Q: The target is 6-carboxytetrahydropterin synthase from Dactylosporangium darangshiense, possibly just one domain of it, and the binder is a 72-residue helical minibinder. How does the starting design sit on it?
Target sequence: MTRSFSIDEEGDMTSTYMIGKSFGFSAAHRLPGLPKGHKCRRRHGHNFTAQVVLGADQLVPPGFVADFGDLDRFRRYLNRRLDHRDLNTVLDEPPTCENLARHLAAWFLEHMPAHLSDALVRITVSESDSSWAAYHVPGRRA
Starting binder sequence: MEALRRFARRYTGNRYLAEYVERSIRREAEEEGLEISDMDESQLEALFKVHLDEALRRMGFSEEQIEALRNQ

Predicted structure:
């Protein structure tokens, strides 16, 4: 066992503690599947925020779910692949906030160290201060 | 509008590059039937960053060189 967790009646992992960290990047996208005349059908820019939420039932010394500094690899990925980019050239799917959240979660699970990838609960992506979309990792309901 | 000039000063010190990027944005907007004056300023700023890096790639700059220019 790499870390402690609880399991609810549906078999989902649950967590007593959670932490979150947000990362910003600027990018453009278009959503060509929208109706003719819809403004988002055309390429436009956003200052996106991606939030990583990690969970655990037990803390590691000195009392952390994880050290926020351990997320630097994720920040570097965002800077290298998303920041200042046209997301339609990066993702294989329409780059909605939902699909972007799923893409980032998949990358996190595959490329981050096990103590972080095992703790990932969700990724939230926002393109404005008033809206967000989240991808919850299956089986990890915090 | 004057927002593009503010972005140009913030993200590049090269006047000719700034003018090229502004024309690139205006051309794209015209092709889509949009008015730049009706765009949200923060969205336009993000779009400016994308157009700037696209212009630098067209000029033959590598991703490493572009990243270095951002961090000057």
């Amino acid at each position: 066992m790499t870390r402690s967790f609880s399991i609810d009646e549906e078999g989902d992992m649950t967590s007593t503690y959670m932490i979150g960290k947000s990362f910003g990047f600027s990018a453009a996208h278009r959503l060509p599947g929208l109706p003719k005349g819809h403004k988002c059908r055309r390429r436009h820019g956003h200052n996106f925020t991606a939030q990583v939420v990690l969970g655990a039932d037990q803390l590691v010394p000195p009392g952390f779910v994880a050290d926020f500094g351990d997320l630097d690899r994720f920040r570097r990925y965002l800077n290298r692949r998303l920041d200042h980019r046209d997301l339609n050239t990066v993702l294989d799917e329409p780059p909605t906030c939902e699909n972007l959240a799923r893409h980032l979660a998949a990358w996190f699970l595959e490329h981050m160290p096990a103590h972080l990838s095992d703790a990932l609960v969700r990724i939230t992506v926002s393109e404005s201060d008033s809206s967000w979309a989240a991808y919850h990792v299956p089986g990890r309901r915090a | 509008m004057e927002a593009l000039r503010r972005f140009a000063r913030r993200y590049t010190g090269n006047r000719y590059l700034a003018e090229y990027v502004e024309r690139s944005i205006r051309r794209e907007a015209e092709e889509e039937g949009l008015e730049i004056s009706d765009m949200d300023e923060s969205q336009l700023e993000a779009l400016f960053k994308v157009h700037l890096d696209e212009a630098l790639r067209r000029m033959g700059f590598s991703e490493e060189q572009i990243e270095a220019l951002r961090n000057q």

A: The binder's helix 3 lies at the centre of the interface. Its Val50 rests against the target's Ala27, Ala28, His84 and Arg85, while Gln43 and Ala46 cover Gly45, and Lys49 hydrogen-bonds to Ser26. Around that core, charges pair up: binder Glu28 and Glu54 both form salt bridges with target Arg43, and binder Glu63 forms one with target Arg85. Binder Leu34, in a loop, and Glu32 lean on target Arg42. At the far end, binder Arg70 in helix 4 hydrogen-bonds to target His84. One awkward spot is binder Arg57, which sits near target Arg85 with the same charge. All of these structures, and every effect discussed below, are computed; no experiment has confirmed them.

Q: Take Leu52Met, in helix 3 of the binder. Does this mutation reduce the binder's affinity for the target?

A: No, predicted affinity seems steady, so the starting design remains the current lead. Leu52 has no lasting contact with the target, and neither does Met52. Nearby binder Leu47 now touches target His44, without a visible benefit. Exchanging one nonpolar side chain for another of similar size, away from the target, probably changes little.

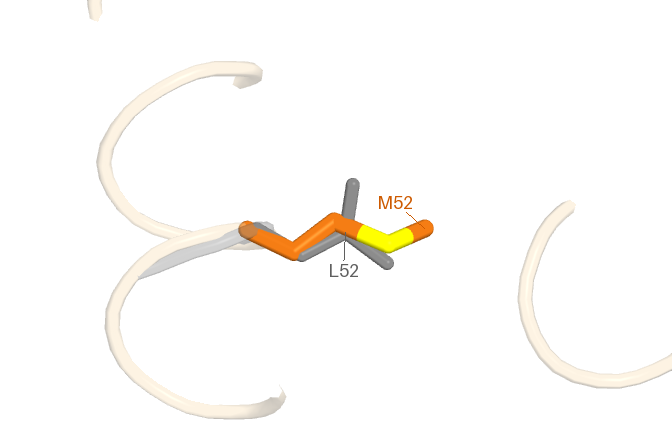
Close-up of Leu52Met, with the old side chain in gray and the new one in orange; no target residue is close enough to be drawn in blue. Each close-up shows one of several predicted models, with close polar atoms joined by dashes; the text counts only contacts that most of the models share.

Q: Next is Arg70Lys, in helix 4. Would you expect it to help this binder engage the target?

A: No, predicted engagement seems unaffected, and the lead stays as it is. Arg70 hydrogen-bonds to target His84 and rests against it. Lys70 keeps the touch on His84 but trades that hydrogen bond for a salt bridge with target Asp83 and hydrogen bonds to the backbone of Asn79 and Asp83. Both side chains are long and positively charged, which likely explains why either serves beside an aspartate.

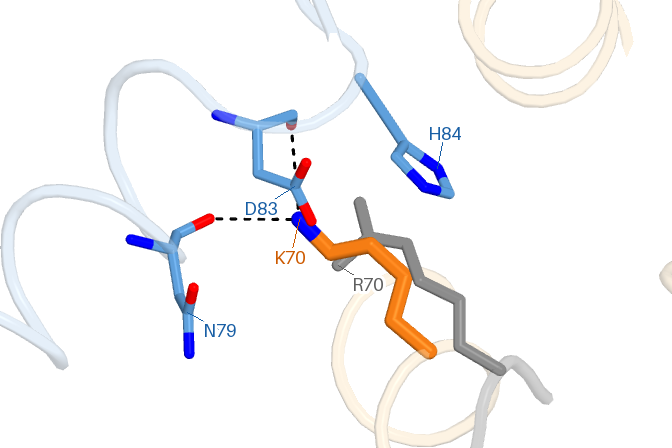
Close-up of Arg70Lys with target residues Asn79, Asp83 and His84.

Q: Gln43Ala shortens a side chain in helix 3 that lies over target Gly45. Is this mutant a poorer binder of the target than the current lead?

A: No, it is predicted to be an equivalent binder, and the lead doesn't change. Gln43 covers Gly45, whereas Ala43 hardly reaches it. Meanwhile binder Arg70 picks up hydrogen bonds to the backbone of target Asn79 and Asp83. The glutamine's contact was probably worth little, since losing most of it costs nothing visible.

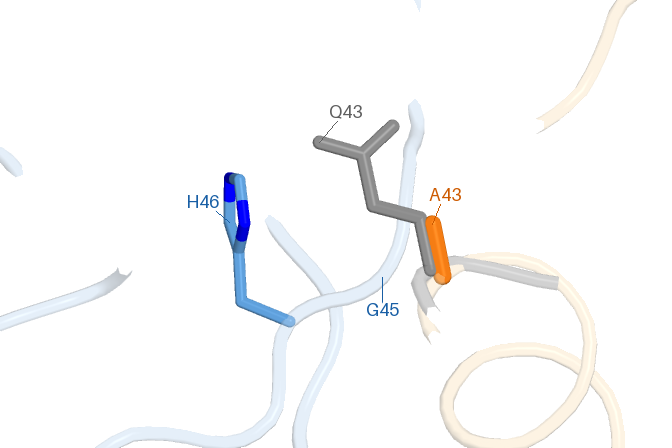
Close-up of Gln43Ala with target residues Gly45 and His46.

Q: At the same position, consider Gln43Asp. Does it reduce the binder's affinity for the target?

A: No, affinity is predicted to increase, by a clear margin, and Gln43Asp is carried forward in the new lead. Asp43 still covers target Gly45 and adds a hydrogen bond to His46. Other contacts appear too: the backbone of binder Ser42 hydrogen-bonds to target Asn47, and binder Ala46 now touches Ser26. A plausible reason is that a negatively charged side chain suits a histidine neighbour better than a neutral one does.

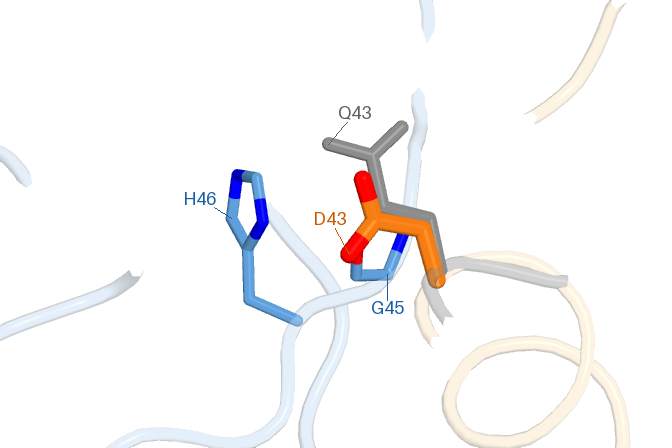
Close-up of Gln43Asp with target residues Gly45 and His46.

Q: Glu67Gln, in helix 4, removes a negative charge. Would you expect it to help the binder engage the target?

A: No, predicted engagement seems unaffected, so the lead keeps Glu67. The glutamate has no lasting contact with the target. Gln67 gains a hydrogen bond to the backbone of target Asn79, and binder Arg70 gains a salt bridge with Asp83. The contacts look richer on paper, and they don't explain why the prediction fails to improve.

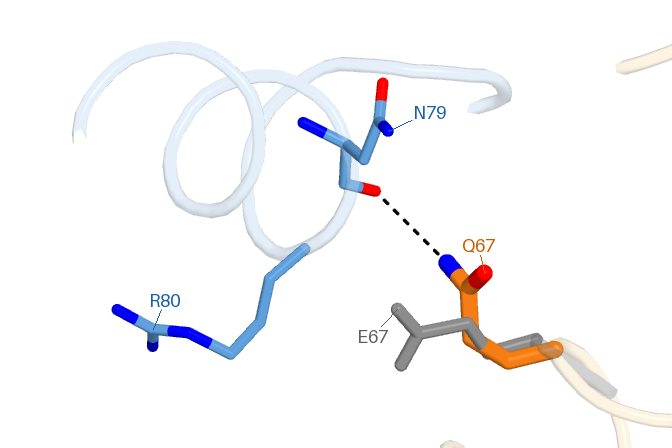
Close-up of Glu67Gln with target residues Asn79 and Arg80.

Q: Now a double mutant in helix 4, Glu63Ile with Arg70Lys. Is it a poorer binder of the target than the current lead?

A: Yes, it is predicted to be a much poorer binder, and neither mutation is kept. Glu63 forms a salt bridge with target Arg85; Ile63 has no charge to offer and only grazes Arg80. Lys70 still rests against His84 but no longer hydrogen-bonds to it, and binder Asp53 loses its own hydrogen bond to His84. Arg70Lys alone was neutral in the starting design, so suspicion falls on losing the acid at 63, though this pair can't settle it.

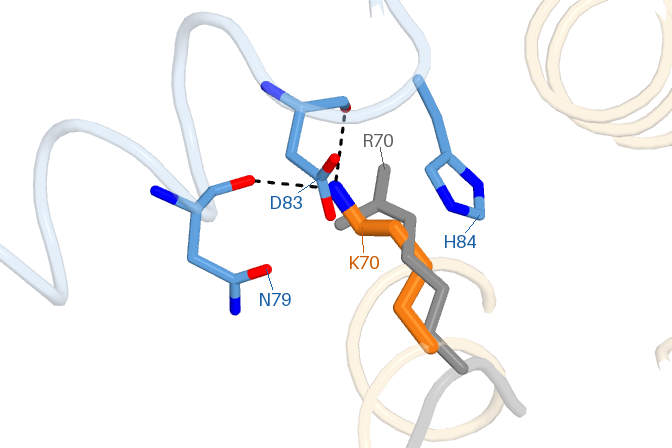
Close-up of Arg70Lys from the double mutant, with target residues Asn79, Asp83 and His84.

Q: Glu54Ile, in helix 3, replaces an acid that faces target Arg43. Does it reduce the binder's affinity for the target?

A: Yes, affinity is predicted to fall sharply, and the lead keeps Glu54. The glutamate pairs with Arg43, even though target Asp86 lies close by with the same charge. Ile54 isn't placed firmly enough in the model for its contacts to be read. Still, a nonpolar side chain can't replace the salt bridge, which is the likeliest reason for the loss.

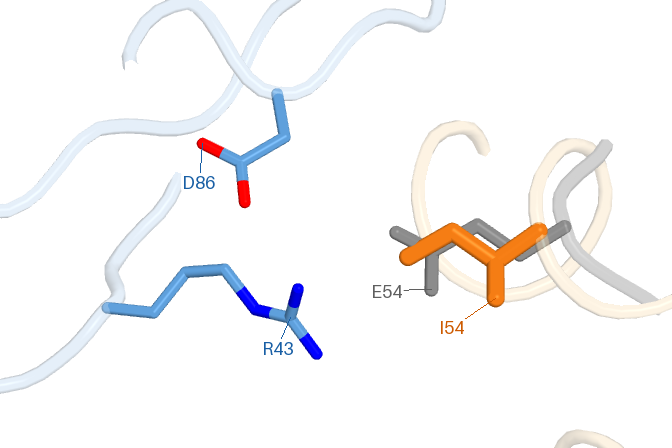
Close-up of Glu54Ile with target residues Arg43 and Asp86.

Q: Glu28Leu makes a similar exchange in helix 2, also opposite target Arg43. Would you expect it to help the binder engage the target?

A: No, it is predicted to hinder engagement badly, so Glu28 stays. Leu28 still lies against Arg43, but the salt bridge is gone. Binder Leu47 gains contacts with Arg43 and His44, while Lys49 loses its touch on Ser26. Extra nonpolar contact evidently doesn't make up the difference, probably because Arg43 wants an opposite charge beside it.

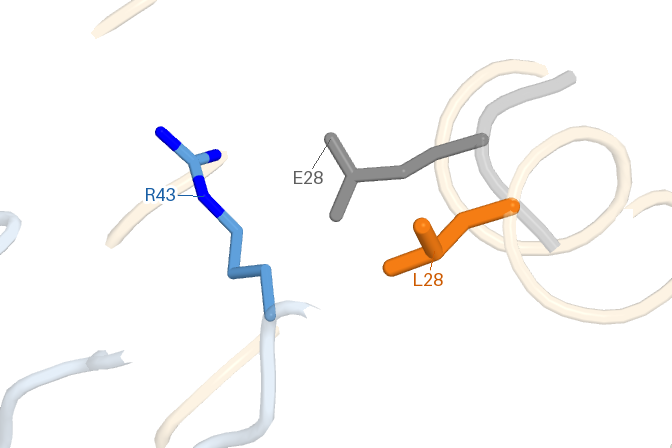
Close-up of Glu28Leu with target residue Arg43.

Q: Back at position 54, Glu54Asp keeps the negative charge but shortens the side chain. Is this mutant a poorer binder of the target than the current lead?

A: Yes, a far poorer binder by prediction, and the glutamate is retained. Glu54 forms a salt bridge with target Arg43, while Asp54 makes only slight contact with it. The charge is unchanged, so reach is the probable problem: aspartate is one carbon shorter.

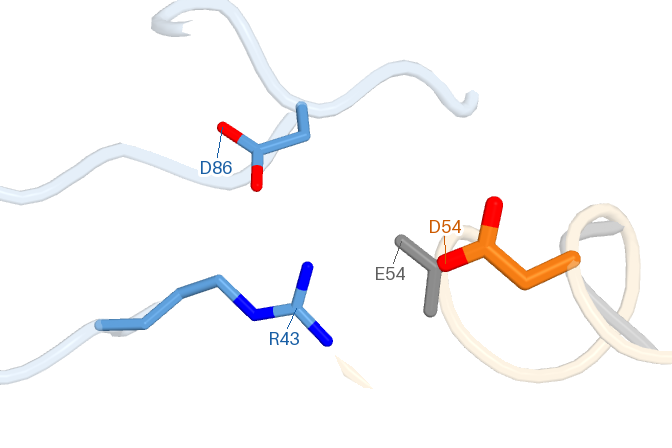
Close-up of Glu54Asp with target residues Arg43 and Asp86.

Q: Another double mutant, Asp43Ser with Val50Ser, puts two small polar side chains into helix 3. Does it reduce the binder's affinity for the target?

A: Yes, predicted affinity drops steeply, and the lead keeps both Asp43 and Val50. Asp43 holds target Gly45 and His46, and Val50 fills a spot against Ala27, Ala28, His84 and Arg85. Neither serine is placed reliably enough to describe its contacts. Serine is smaller and more polar than valine, so a weakened nonpolar contact is a fair guess, but the two mutations can't be told apart here.

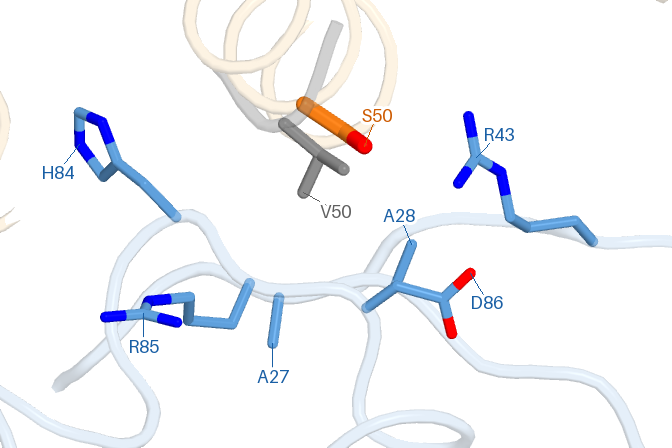
Close-up of Val50Ser, laid onto the earlier design's pose, with target residues Ala27, Ala28, Arg43, His84, Arg85 and Asp86.

Q: Consider Leu34Ala, in the loop after helix 2, together with Ser42Asn, in helix 3. Would you expect the pair to help the binder engage the target?

A: Yes, it is predicted to help clearly, and both mutations are carried forward in the new lead beside Gln43Asp. Ala34 still rests against target Arg42, as Leu34 did. Asn42 only just meets target Asn47, and the hydrogen bond from the backbone of residue 42 is gone. These contacts don't explain the gain, nor do they show which mutation brings it.

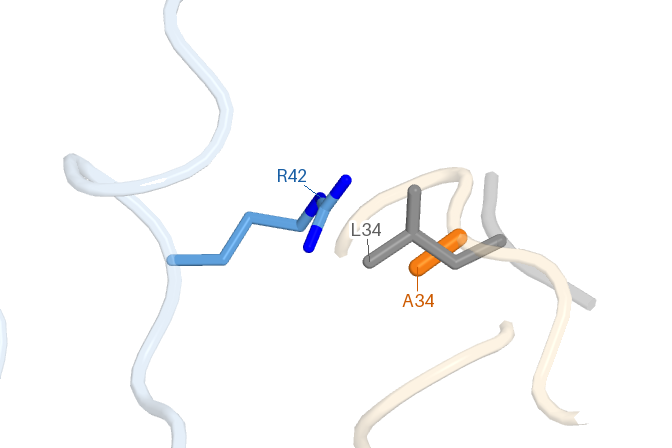
Close-up of Leu34Ala with target residue Arg42.

Q: Arg70Lys can be tried again, alone, in this lead. Is the mutant a poorer binder of the target?

A: No, it is predicted to be an equivalent binder, and the lead keeps Arg70. Lys70 gives up the hydrogen bond to target His84 but still touches it, keeps a hydrogen bond to the backbone of Asp83, and adds a salt bridge with Asp83. As in the starting design, one long positive side chain seems to stand in for the other.

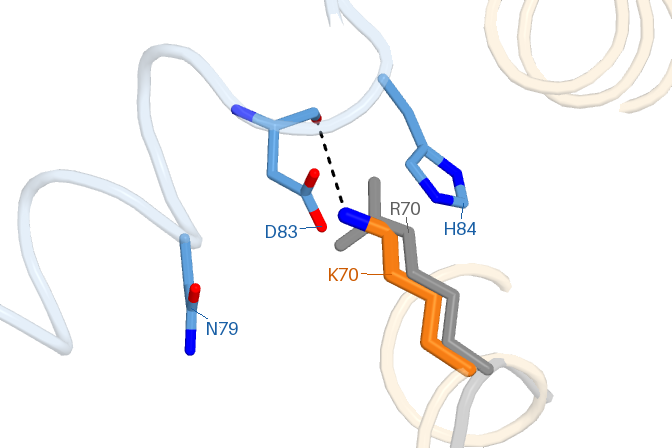
Close-up of Arg70Lys in the lead carrying Leu34Ala, Ser42Asn and Gln43Asp, with target residues Asn79, Asp83 and His84.

Q: Ala46Tyr places a large aromatic ring in the middle of helix 3. Does it reduce the binder's affinity for the target?

A: Yes, affinity is predicted to decrease greatly, so Ala46 remains. The alanine fits closely against target Ser26, Gly45 and His46. Tyr46 has no dependable position in the model, so its contacts can't be described. Its size is the likely trouble, since the helix already lies close to the target here.

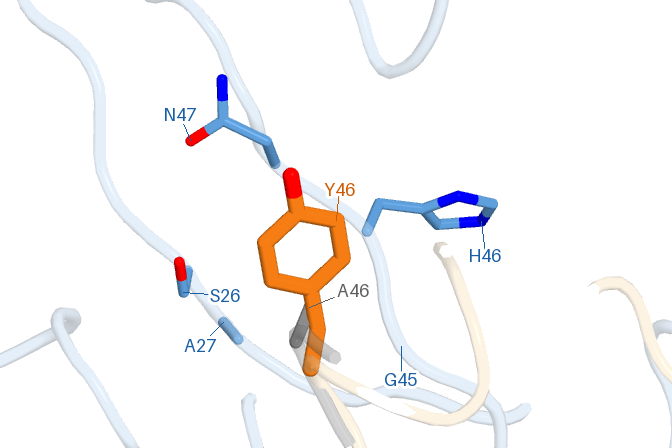
Close-up of Ala46Tyr with target residues Ser26, Ala27, Gly45, His46 and Asn47.

Q: Val50Thr changes a nonpolar side chain for a polar one of nearly the same size. Would you expect it to help the binder engage the target?

A: No, it is predicted to hinder engagement strongly, and Val50 is kept. Thr50 still touches target Ala28, His84 and Arg85 and now reaches Asp86, but it loses Ala27. With size almost unchanged, polarity is the probable cause: a hydroxyl group suits the alanines poorly.

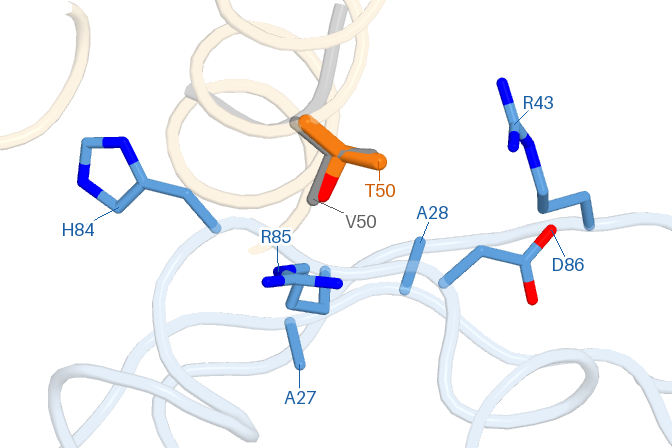
Close-up of Val50Thr with target residues Ala27, Ala28, Arg43, His84, Arg85 and Asp86.

Q: The double mutant Ala46Gln with Lys49Leu alters two neighbours on helix 3. Is it a poorer binder of the target than the current lead?

A: Yes, a much poorer binder by prediction, and both original residues stay. Gln46 gains a hydrogen bond to target Ser26 and touches Gly45, His46 and Asn47. Leu49 keeps only His84, losing the contact and hydrogen bond that Lys49 makes with Ser26. Binder Asp43 also loses its hydrogen bond to His46. Added bulk at 46 and lost polarity at 49 could each contribute, and the pair doesn't separate them.

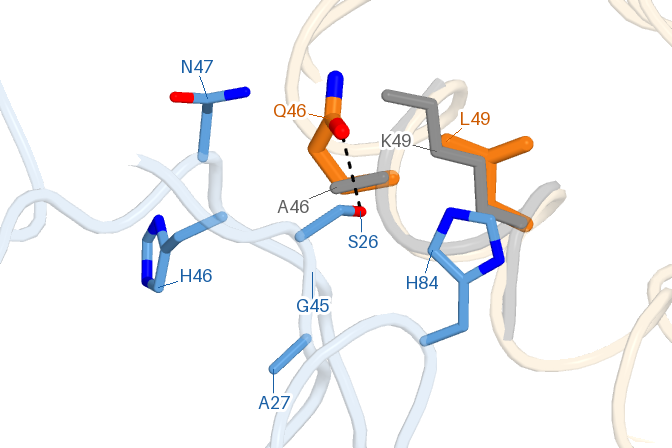
Close-up of Ala46Gln and Lys49Leu with target residues Ser26, Ala27, Gly45, His46, Asn47 and His84.

Q: Asp43Glu, paired with Leu52Arg, lengthens one acid and adds a positive charge elsewhere on helix 3. Does the pair reduce the binder's affinity for the target?

A: No, predicted affinity seems steady, and the lead is unchanged. Glu43 touches target Gly45 and His46 but loses the hydrogen bond to His46, and Ala46 loses its contact with Ser26. Arg52 only skims His84. Keeping an acid near His46 may be what matters at 43, although a small effect from one mutation could be hiding an opposite one from the other.

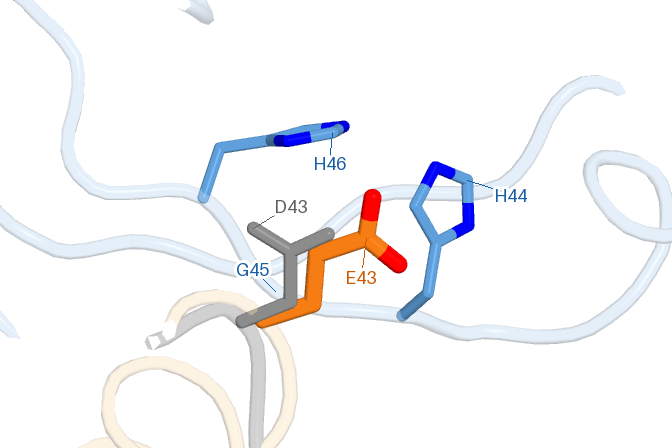
Close-up of Asp43Glu with target residues His44, Gly45 and His46.

Q: Glu28Tyr returns to the helix 2 position facing target Arg43. Would you expect it to help the binder engage the target?

A: No, it is predicted to hinder engagement severely, and Glu28 is kept. Tyr28 rests against Arg43 and hydrogen-bonds to its backbone, and binder Leu47 touches Arg43 as well. What is missing is the salt bridge. As with leucine, contact without a negative charge doesn't appear to be enough.

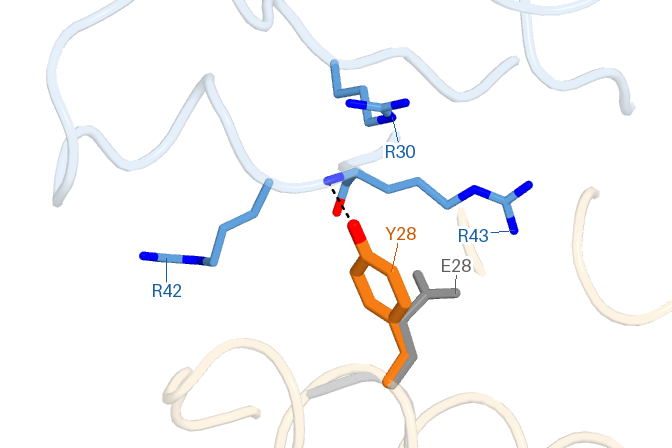
Close-up of Glu28Tyr with target residues Arg30, Arg42 and Arg43.

Q: Which design stands as the best overall?

A: It is the lead carrying Leu34Ala, Ser42Asn and Gln43Asp, predicted to be far better than the starting design. The main charge pairs and the helix 3 core persist, with Asp43 now hydrogen-bonded to target His46.
Final binder sequence: MEALRRFARRYTGNRYLAEYVERSIRREAEEEGAEISDMDENDLEALFKVHLDEALRRMGFSEEQIEALRNQ

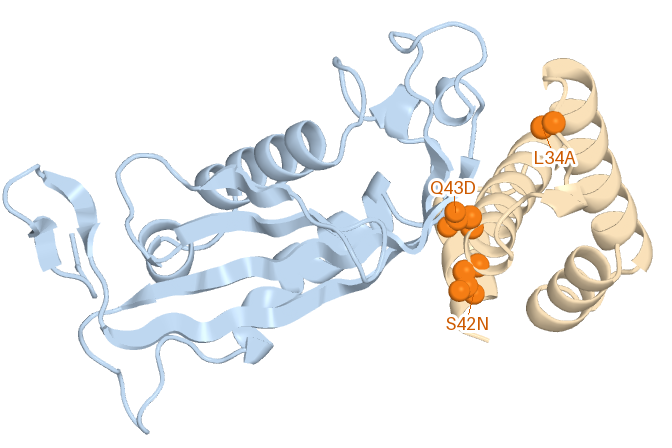
The whole final complex, with the target in pale blue, the binder in pale orange, and the side chains that differ from the start as orange spheres.

Q: So what does this target want from a binder?

A: The predictions favor acids opposite its arginines. Position 28 wants glutamate facing target Arg43, since leucine and tyrosine both fail there. Position 54 wants glutamate too, and aspartate appears too short. Glutamate at 63, facing Arg85, is probably worth keeping: its loss was tested only alongside Arg70Lys, but that mutation is neutral alone.

The centre of helix 3 wants a close, nonpolar fit. Valine at 50 suits Ala27 and Ala28, and even threonine is a costly substitute. Position 46 favors small alanine over tyrosine; glutamine is doubtful, having been tried only with Lys49Leu. For the same reason, lysine at 49 is a sensible but unproven choice. At 43, aspartate beside His46 is favored over glutamine, while glutamate looks comparable, with the caveat that it came with Leu52Arg.

Elsewhere there is freedom. Position 70 accepts arginine or lysine near Asp83 and His84, and positions 52 and 67 tolerate the changes tried. Alanine at 34 and asparagine at 42 are favored as a pair, with their separate shares unknown. Above all, avoid trading the acids that face Arg43 for nonpolar or aromatic side chains, crowding position 46, or putting polar groups at 50.